The target is the SsrA-binding protein of the Microgenomates group, with the sequence: MQTLIENRRARAEYTIVETFEAGIVLSGPEVKMLRLKRGGLVGAHVRVMQDEAVLLNAQIPAYPYARQEEYDPKRTRKLLLHKHEILKLKQSQETKGSATIPLSIGISHGFMKVKVAIARGKKQYERREELKKRDLAREVERVTKKRMK

The starting design is a 71-residue minibinder: MSEDDYPPNTVPFYFPGEDFPYQIPAGPDVSPSMREAARQVLRAAGKTEEQIDAAMAAARERYRRYLEENQ

Predicted complex (target, then binder):
Amino acid sequence: MQTLIENRRARAEYTIVETFEAGIVLSGPEVKMLRLKRGGLVGAHVRVMQDEAVLLNAQIPAYPYARQEEYDPKRTRKLLLHKHEILKLKQSQETKGSATIPLSIGISHGFMKVKVAIARGKKQYERREELKKRDLAREVERVTKKRMK
Amino acid sequence: MSEDDYPPNTVPFYFPGEDFPYQIPAGPDVSPSMREAARQVLRAAGKTEEQIDAAMAAARERYRRYLEENQ
């Protein structure tokens, strides 16, 4: 799979439990922007609504050289998954502490795909430990006082 | 018969003179809601209803041929 855009904060905020590849309904201008590696997945999530998966808050900028009436870069986009995958996502979104997030958008065998994950949010101390591995010390040292007094 | 590897895909479609494909849902179980969402994407891109009908029909036919070729 050739990755075009990634959710850059996913690994810092979540533990990935399971992943799926989804088809996505896109306009041609949106495909053009993704091929230019323009777009954002931070803060995006996936929900099942009436047995259909949708991608929410993903940003694909308007392509300036194409007609798109009243284009919303964060419009809701339909995803295509197998029925058994939809059921897993539906069950997951009813589970406390579970989230469904896009990890990446890319091309697989010539088709545009979204890598979707069932994920669990990291606890505060788990996130702090991950930050230590990446941007060590400074944040821990600056946060020397307790969470409460 | 058909197994779970039946891909839930959007199929690329190029309108004449354009160098970017639209990703159009295709398959026998594509819901009316999914079809309408795809049509609205095409309307927002300035396609006429005739162009949209043709693109949706081409996506269905391409999907049908894909299934026959991968049996």

The site centres on target residues I24 to K32, flanked by L80, F111 and charged side chains including R35, E52, K78 and K113. The binder meets it with two strands, their neighbouring loops and its first helix. Each step alters the best design so far, the incumbent. All structures and outcomes are computed, so every shift in binding is a prediction and not a measurement.

The first step, P8->G, gives a poorer predicted binder. In the loop before the first strand, proline rests against target L80, L81 and H82, whereas glycine keeps no stable contact. Removing the ring probably costs both nonpolar surface and loop rigidity.

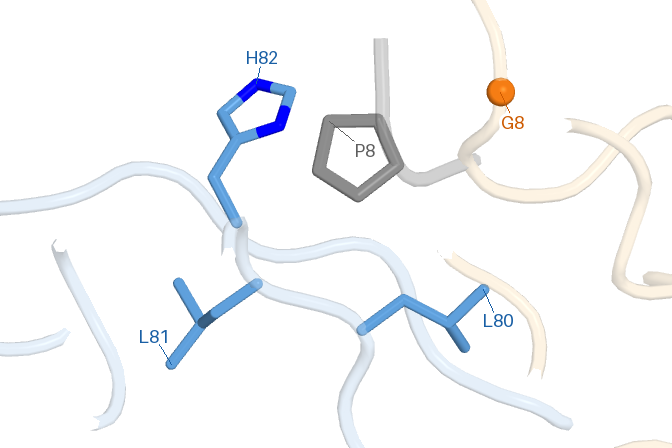
P8->G beside target L80, L81 and H82, with the old side chain gray, the new one orange and target residues blue. Only one of the repeated predictions is pictured each time, with dashes for its possible hydrogen bonds; only those that persist from model to model count as bonds in the text.

With F20->E, the modelled interface deteriorates sharply. This loop phenylalanine covers target G28, P29, K32, Y63 and A66. Glutamate retains G28 and K32 and forms a salt bridge with target R35, but the charge pair apparently cannot replace the broad aromatic face. Binder P21 and Y22 also lose packing.

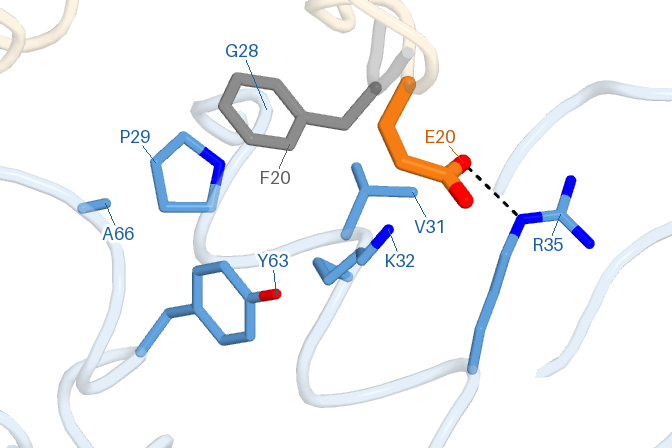
F20->E with target G28, P29, K32, R35, Y63 and A66.

V41->F, in the first helix, leaves predicted binding about level. Valine touches target S27, and phenylalanine also reaches V25, L26 and R75. Losses elsewhere, including the salt bridge from binder D19 to target K32, may offset that wider reach. Valine stays.

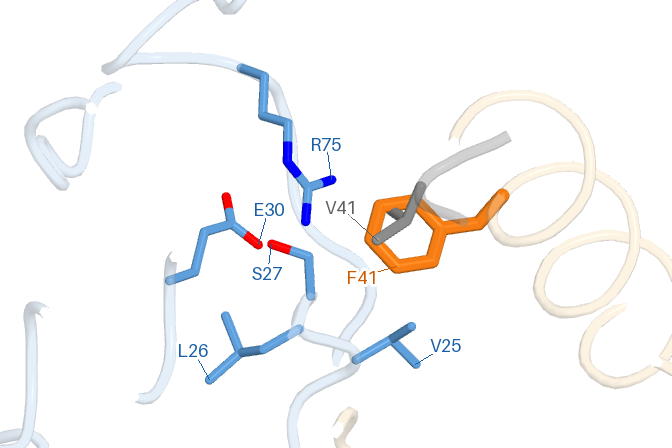
V41->F near target V25, L26, S27 and R75.

A38->V, in the same helix, is expected to make a much weaker binder. Alanine only grazes target V25, and the valine variant cannot be placed reliably on the target. There may be no room for a branched side chain, although no contacts are available to confirm this.

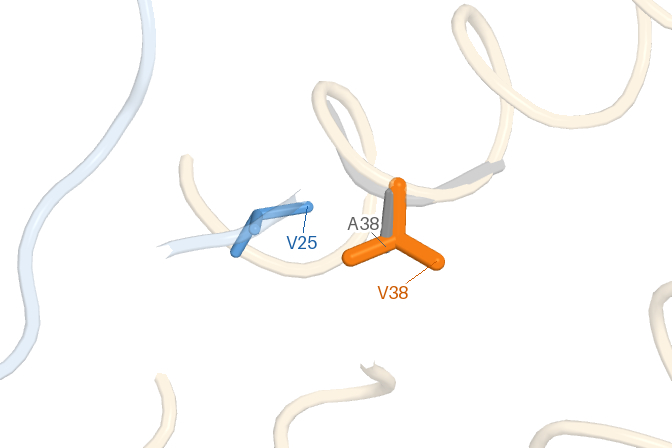
A38->V beside target V25.

The change T10->D produces a far poorer predicted binder. On the first strand, threonine hydrogen-bonds to the backbone of target I24 and packs against I24 and V25. Aspartate trades these for contact with target L80 and a salt bridge to K113, while binder N9 loses its hydrogen bond to that lysine. Threonine's compact pairing of hydroxyl and methyl seems to suit this spot better than a charge.

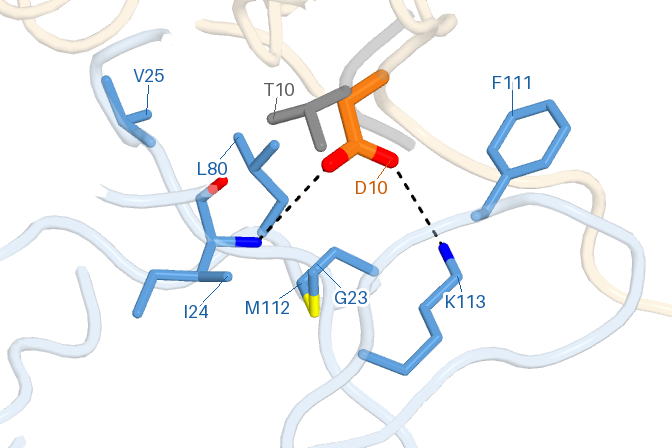
T10->D among target I24, V25, L80 and K113.

With M34->A, the modelled interface improves, and the variant becomes the incumbent. Methionine in the first helix lies against target K78 and L80, which alanine merely brushes. Reduced contact does not explain the gain; alanine's preference for helices, or relief from accommodating a long flexible chain, might contribute.

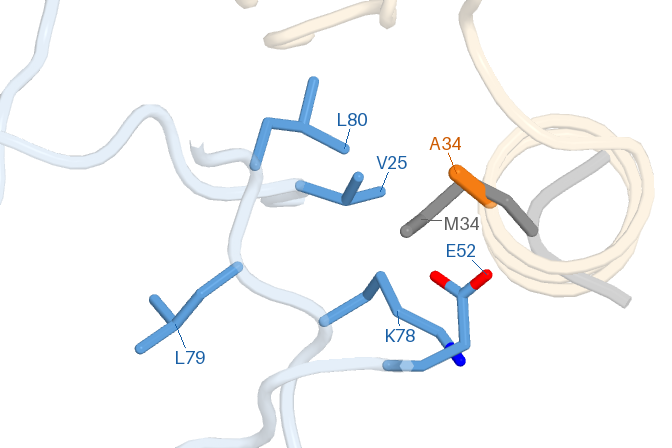
M34->A facing target V25, K78 and L80.

T10->W is expected to give a far weaker binder. Threonine bonds to the target's I24 backbone and fits against I24, V25 and now L80, while tryptophan yields no dependable model of the complex. Like aspartate, it lacks the hydroxyl, and its large ring probably crowds the site as well.

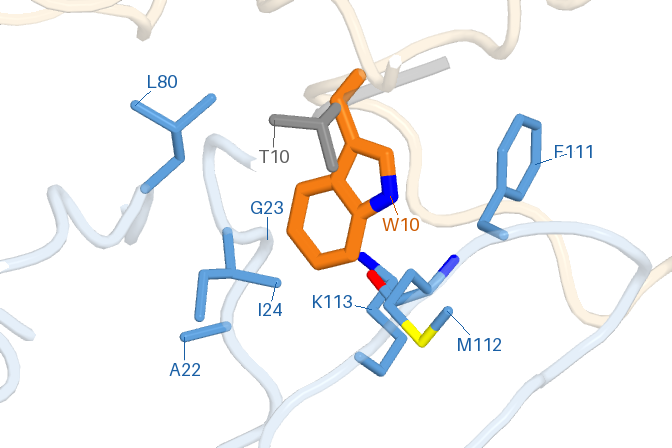
T10->W laid onto the earlier design's pose, near target I24, L80 and F111.

After N9->D, predicted binding is essentially unchanged, and the incumbent stands. Both side chains contact target F111 from the first strand, and the hydrogen bond to target K113 becomes a salt bridge. The cost of drawing a charge out of water may cancel the added attraction.

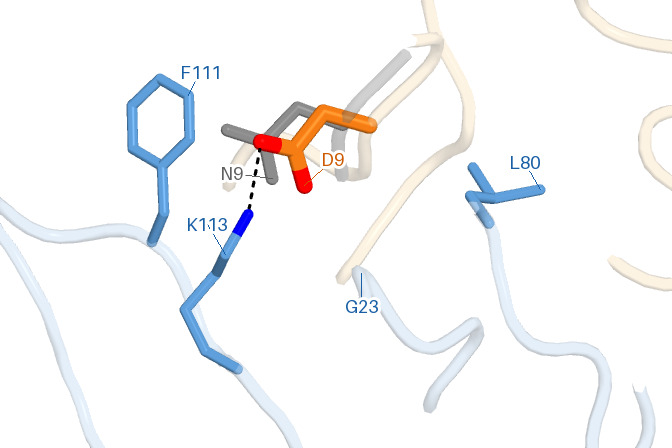
N9->D beside target F111 and K113.

The paired changes Q23->M and S33->V make a better predicted binder, and both are carried forward. On the second strand, methionine preserves the backbone hydrogen bond with target L26 and the packing against L26, V31 and M112, a nonpolar group that plausibly suits it better than glutamine's amide. In the first helix, valine still touches target E52 but gives up serine's hydrogen bond to K78, against which binder A34 now packs. This step alone cannot apportion the gain.

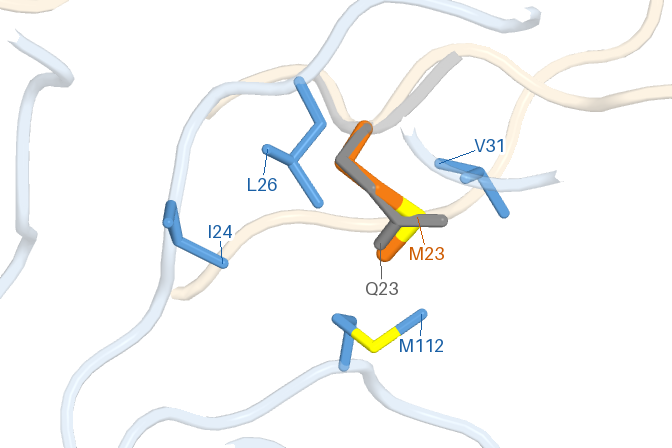
Q23->M among target L26, V31 and M112.

The modelled interface improves with N9->T, which joins the incumbent. Threonine keeps the hydrogen bond to target K113 but leaves F111, which binder P12 now contacts. Since asparagine and aspartate also engage the lysine, the advantage may lie in threonine's β-branched shape, which favors a strand conformation.

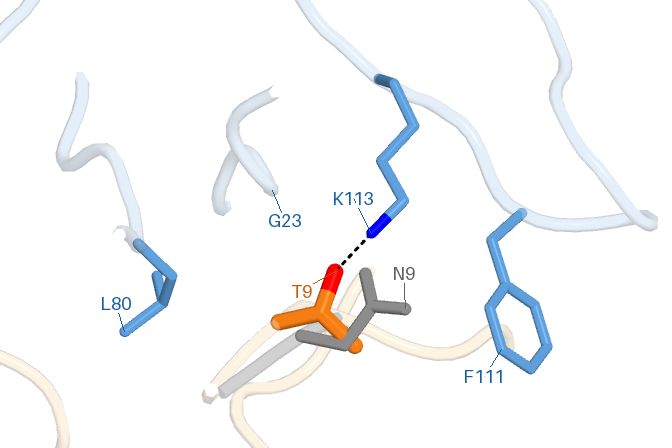
N9->T with target F111 and K113.

D4->N makes no appreciable difference to predicted binding and is not retained. Aspartate in the N-terminal loop only skims target H82, and asparagine has no persistent partner, so this peripheral charge appears to matter little.

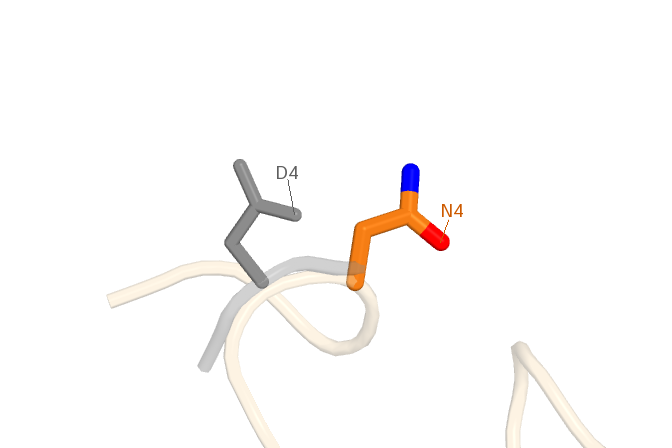
D4->N, with the old binder laid onto the new pose and no target residue close enough to draw.

P12->L yields a much poorer predicted binder. Proline on the first strand sits against target F111, while the leucine variant has no reliable placement. Both residues are nonpolar, which suggests that proline's compact shape or backbone constraint is what counts.

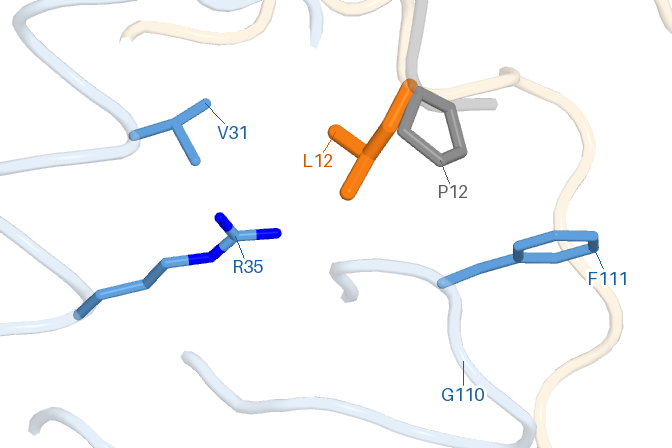
P12->L laid onto the earlier design's pose, near target V31, R35 and F111.

When the binder's second helix takes Y63->I, the modelled interface deteriorates. Tyrosine packs against target F111, whereas isoleucine makes no lasting target contact, probably because it lacks the ring's reach. Contacts also shift along the binder's N-terminal loop, and its T9 loses the hydrogen bond to target K113.

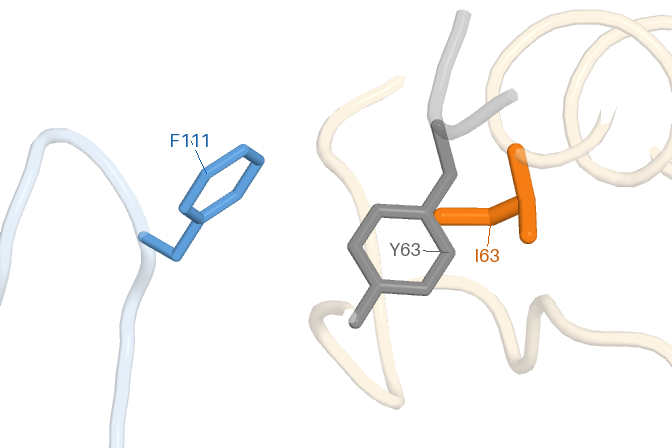
Binder Y63->I beside target F111.

The reversion V33->S leaves the modelled interface about as good as before, so valine remains. Serine keeps the contact with target E52 and restores the hydrogen bond to K78, while binder A34 loses its packing on that lysine. This near equivalence suggests that Q23->M supplies most of the earlier joint gain.

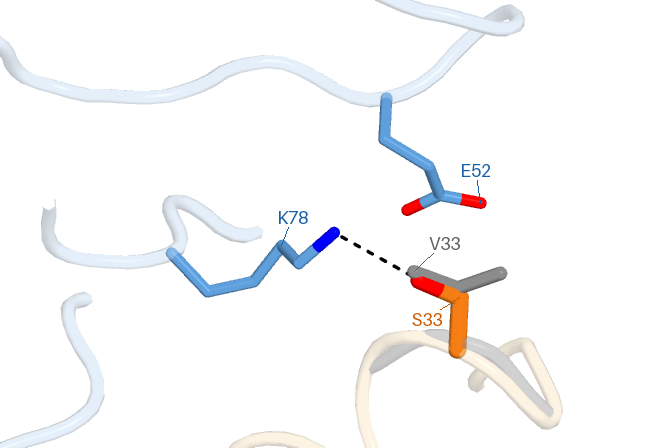
V33->S with target E52 and K78.

Together, P21->Q and Y63->V are expected to give a much weaker binder. In the incumbent, the loop proline contacts target V31 and R35, and the tyrosine meets target F111. The variant cannot be docked with confidence. Losing either ring could matter, but their effects are not separable here.

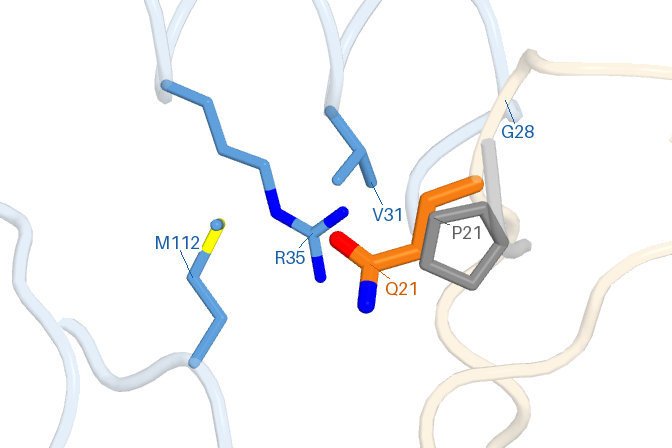
P21->Q laid onto the earlier design's pose, near target V31 and R35.

Combining F20->R with A37->R makes a far poorer predicted binder. Phenylalanine spans target G28, P29, K32 and Y63, and alanine in the first helix touches target K78; the variant has no trustworthy bound arrangement. Each arginine would lie near a target lysine, making repulsion plausible, though neither change can be singled out.

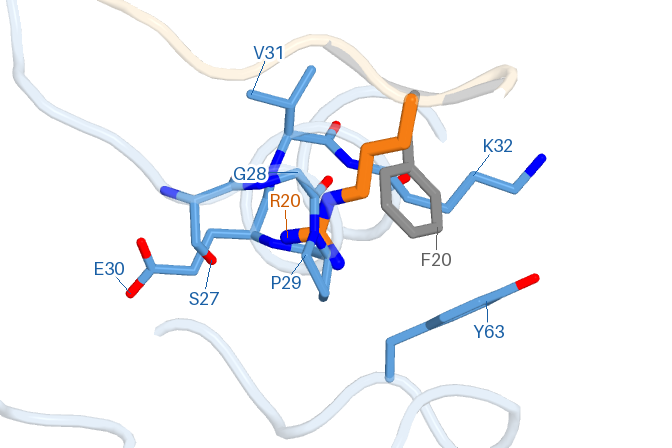
F20->R laid onto the earlier design's pose, near target G28, P29, K32 and Y63.

With P8->F and S31->N, both in loops, the modelled interface deteriorates greatly. Phenylalanine adds target L80 to proline's contact with L81, but asparagine loses serine's hydrogen bond to target E52, and binder P12 leaves target F111. The lost bond, the loss of proline's rigidity, or both may outweigh the extra packing.

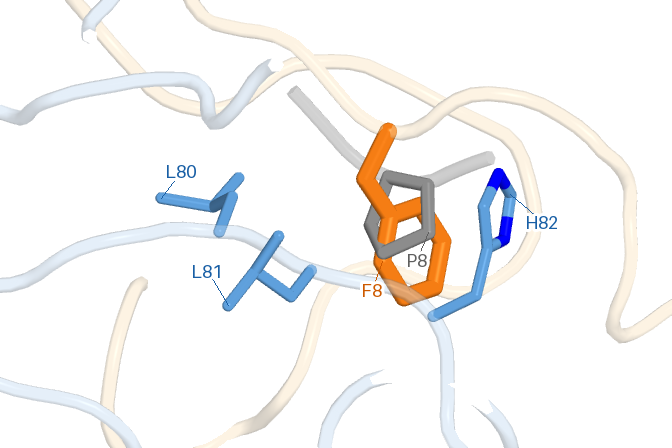
P8->F beside target L80, L81 and H82.

The best design overall carries N9->T, Q23->M, S33->V and M34->A. It is a far better predicted binder than the starting design, and its interface is modelled with confidence. Its sequence is: MSEDDYPPTTVPFYFPGEDFPYMIPAGPDVSPVAREAARQVLRAAGKTEEQIDAAMAAARERYRRYLEENQ

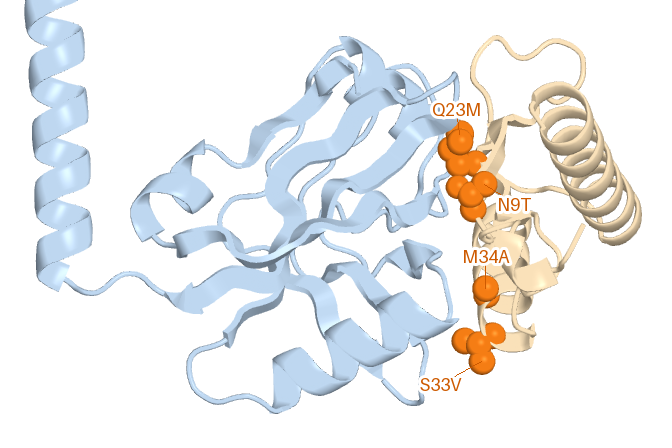
The final complex, with the target pale blue, the binder pale orange and side chains that differ from the start as orange spheres.

For this target, the predictions favor a binder whose strands hydrogen-bond to the target backbone, through T10 to target I24 and through the main chain of residue 23 to target L26. Methionine appears to suit position 23, facing target L26, V31 and M112. Threonine is the best residue tried at position 9, where it bonds to target K113. Around these strands, the models prefer aromatic rings at binder positions 20, over target G28 and P29, and 63, against target F111. They also favor keeping the binder's P8 and P12, and perhaps P21 and S31, which are tested only in paired changes.

Along the first helix, small side chains fare best at positions 34 and 38, while positions 33 and 41 tolerate the alternatives tried. The predictions argue against added bulk at binder positions 10 and 38, against replacing the interface prolines, and against exchanging close packing or a bond to the target backbone for a charge, even where that charge finds a salt bridge.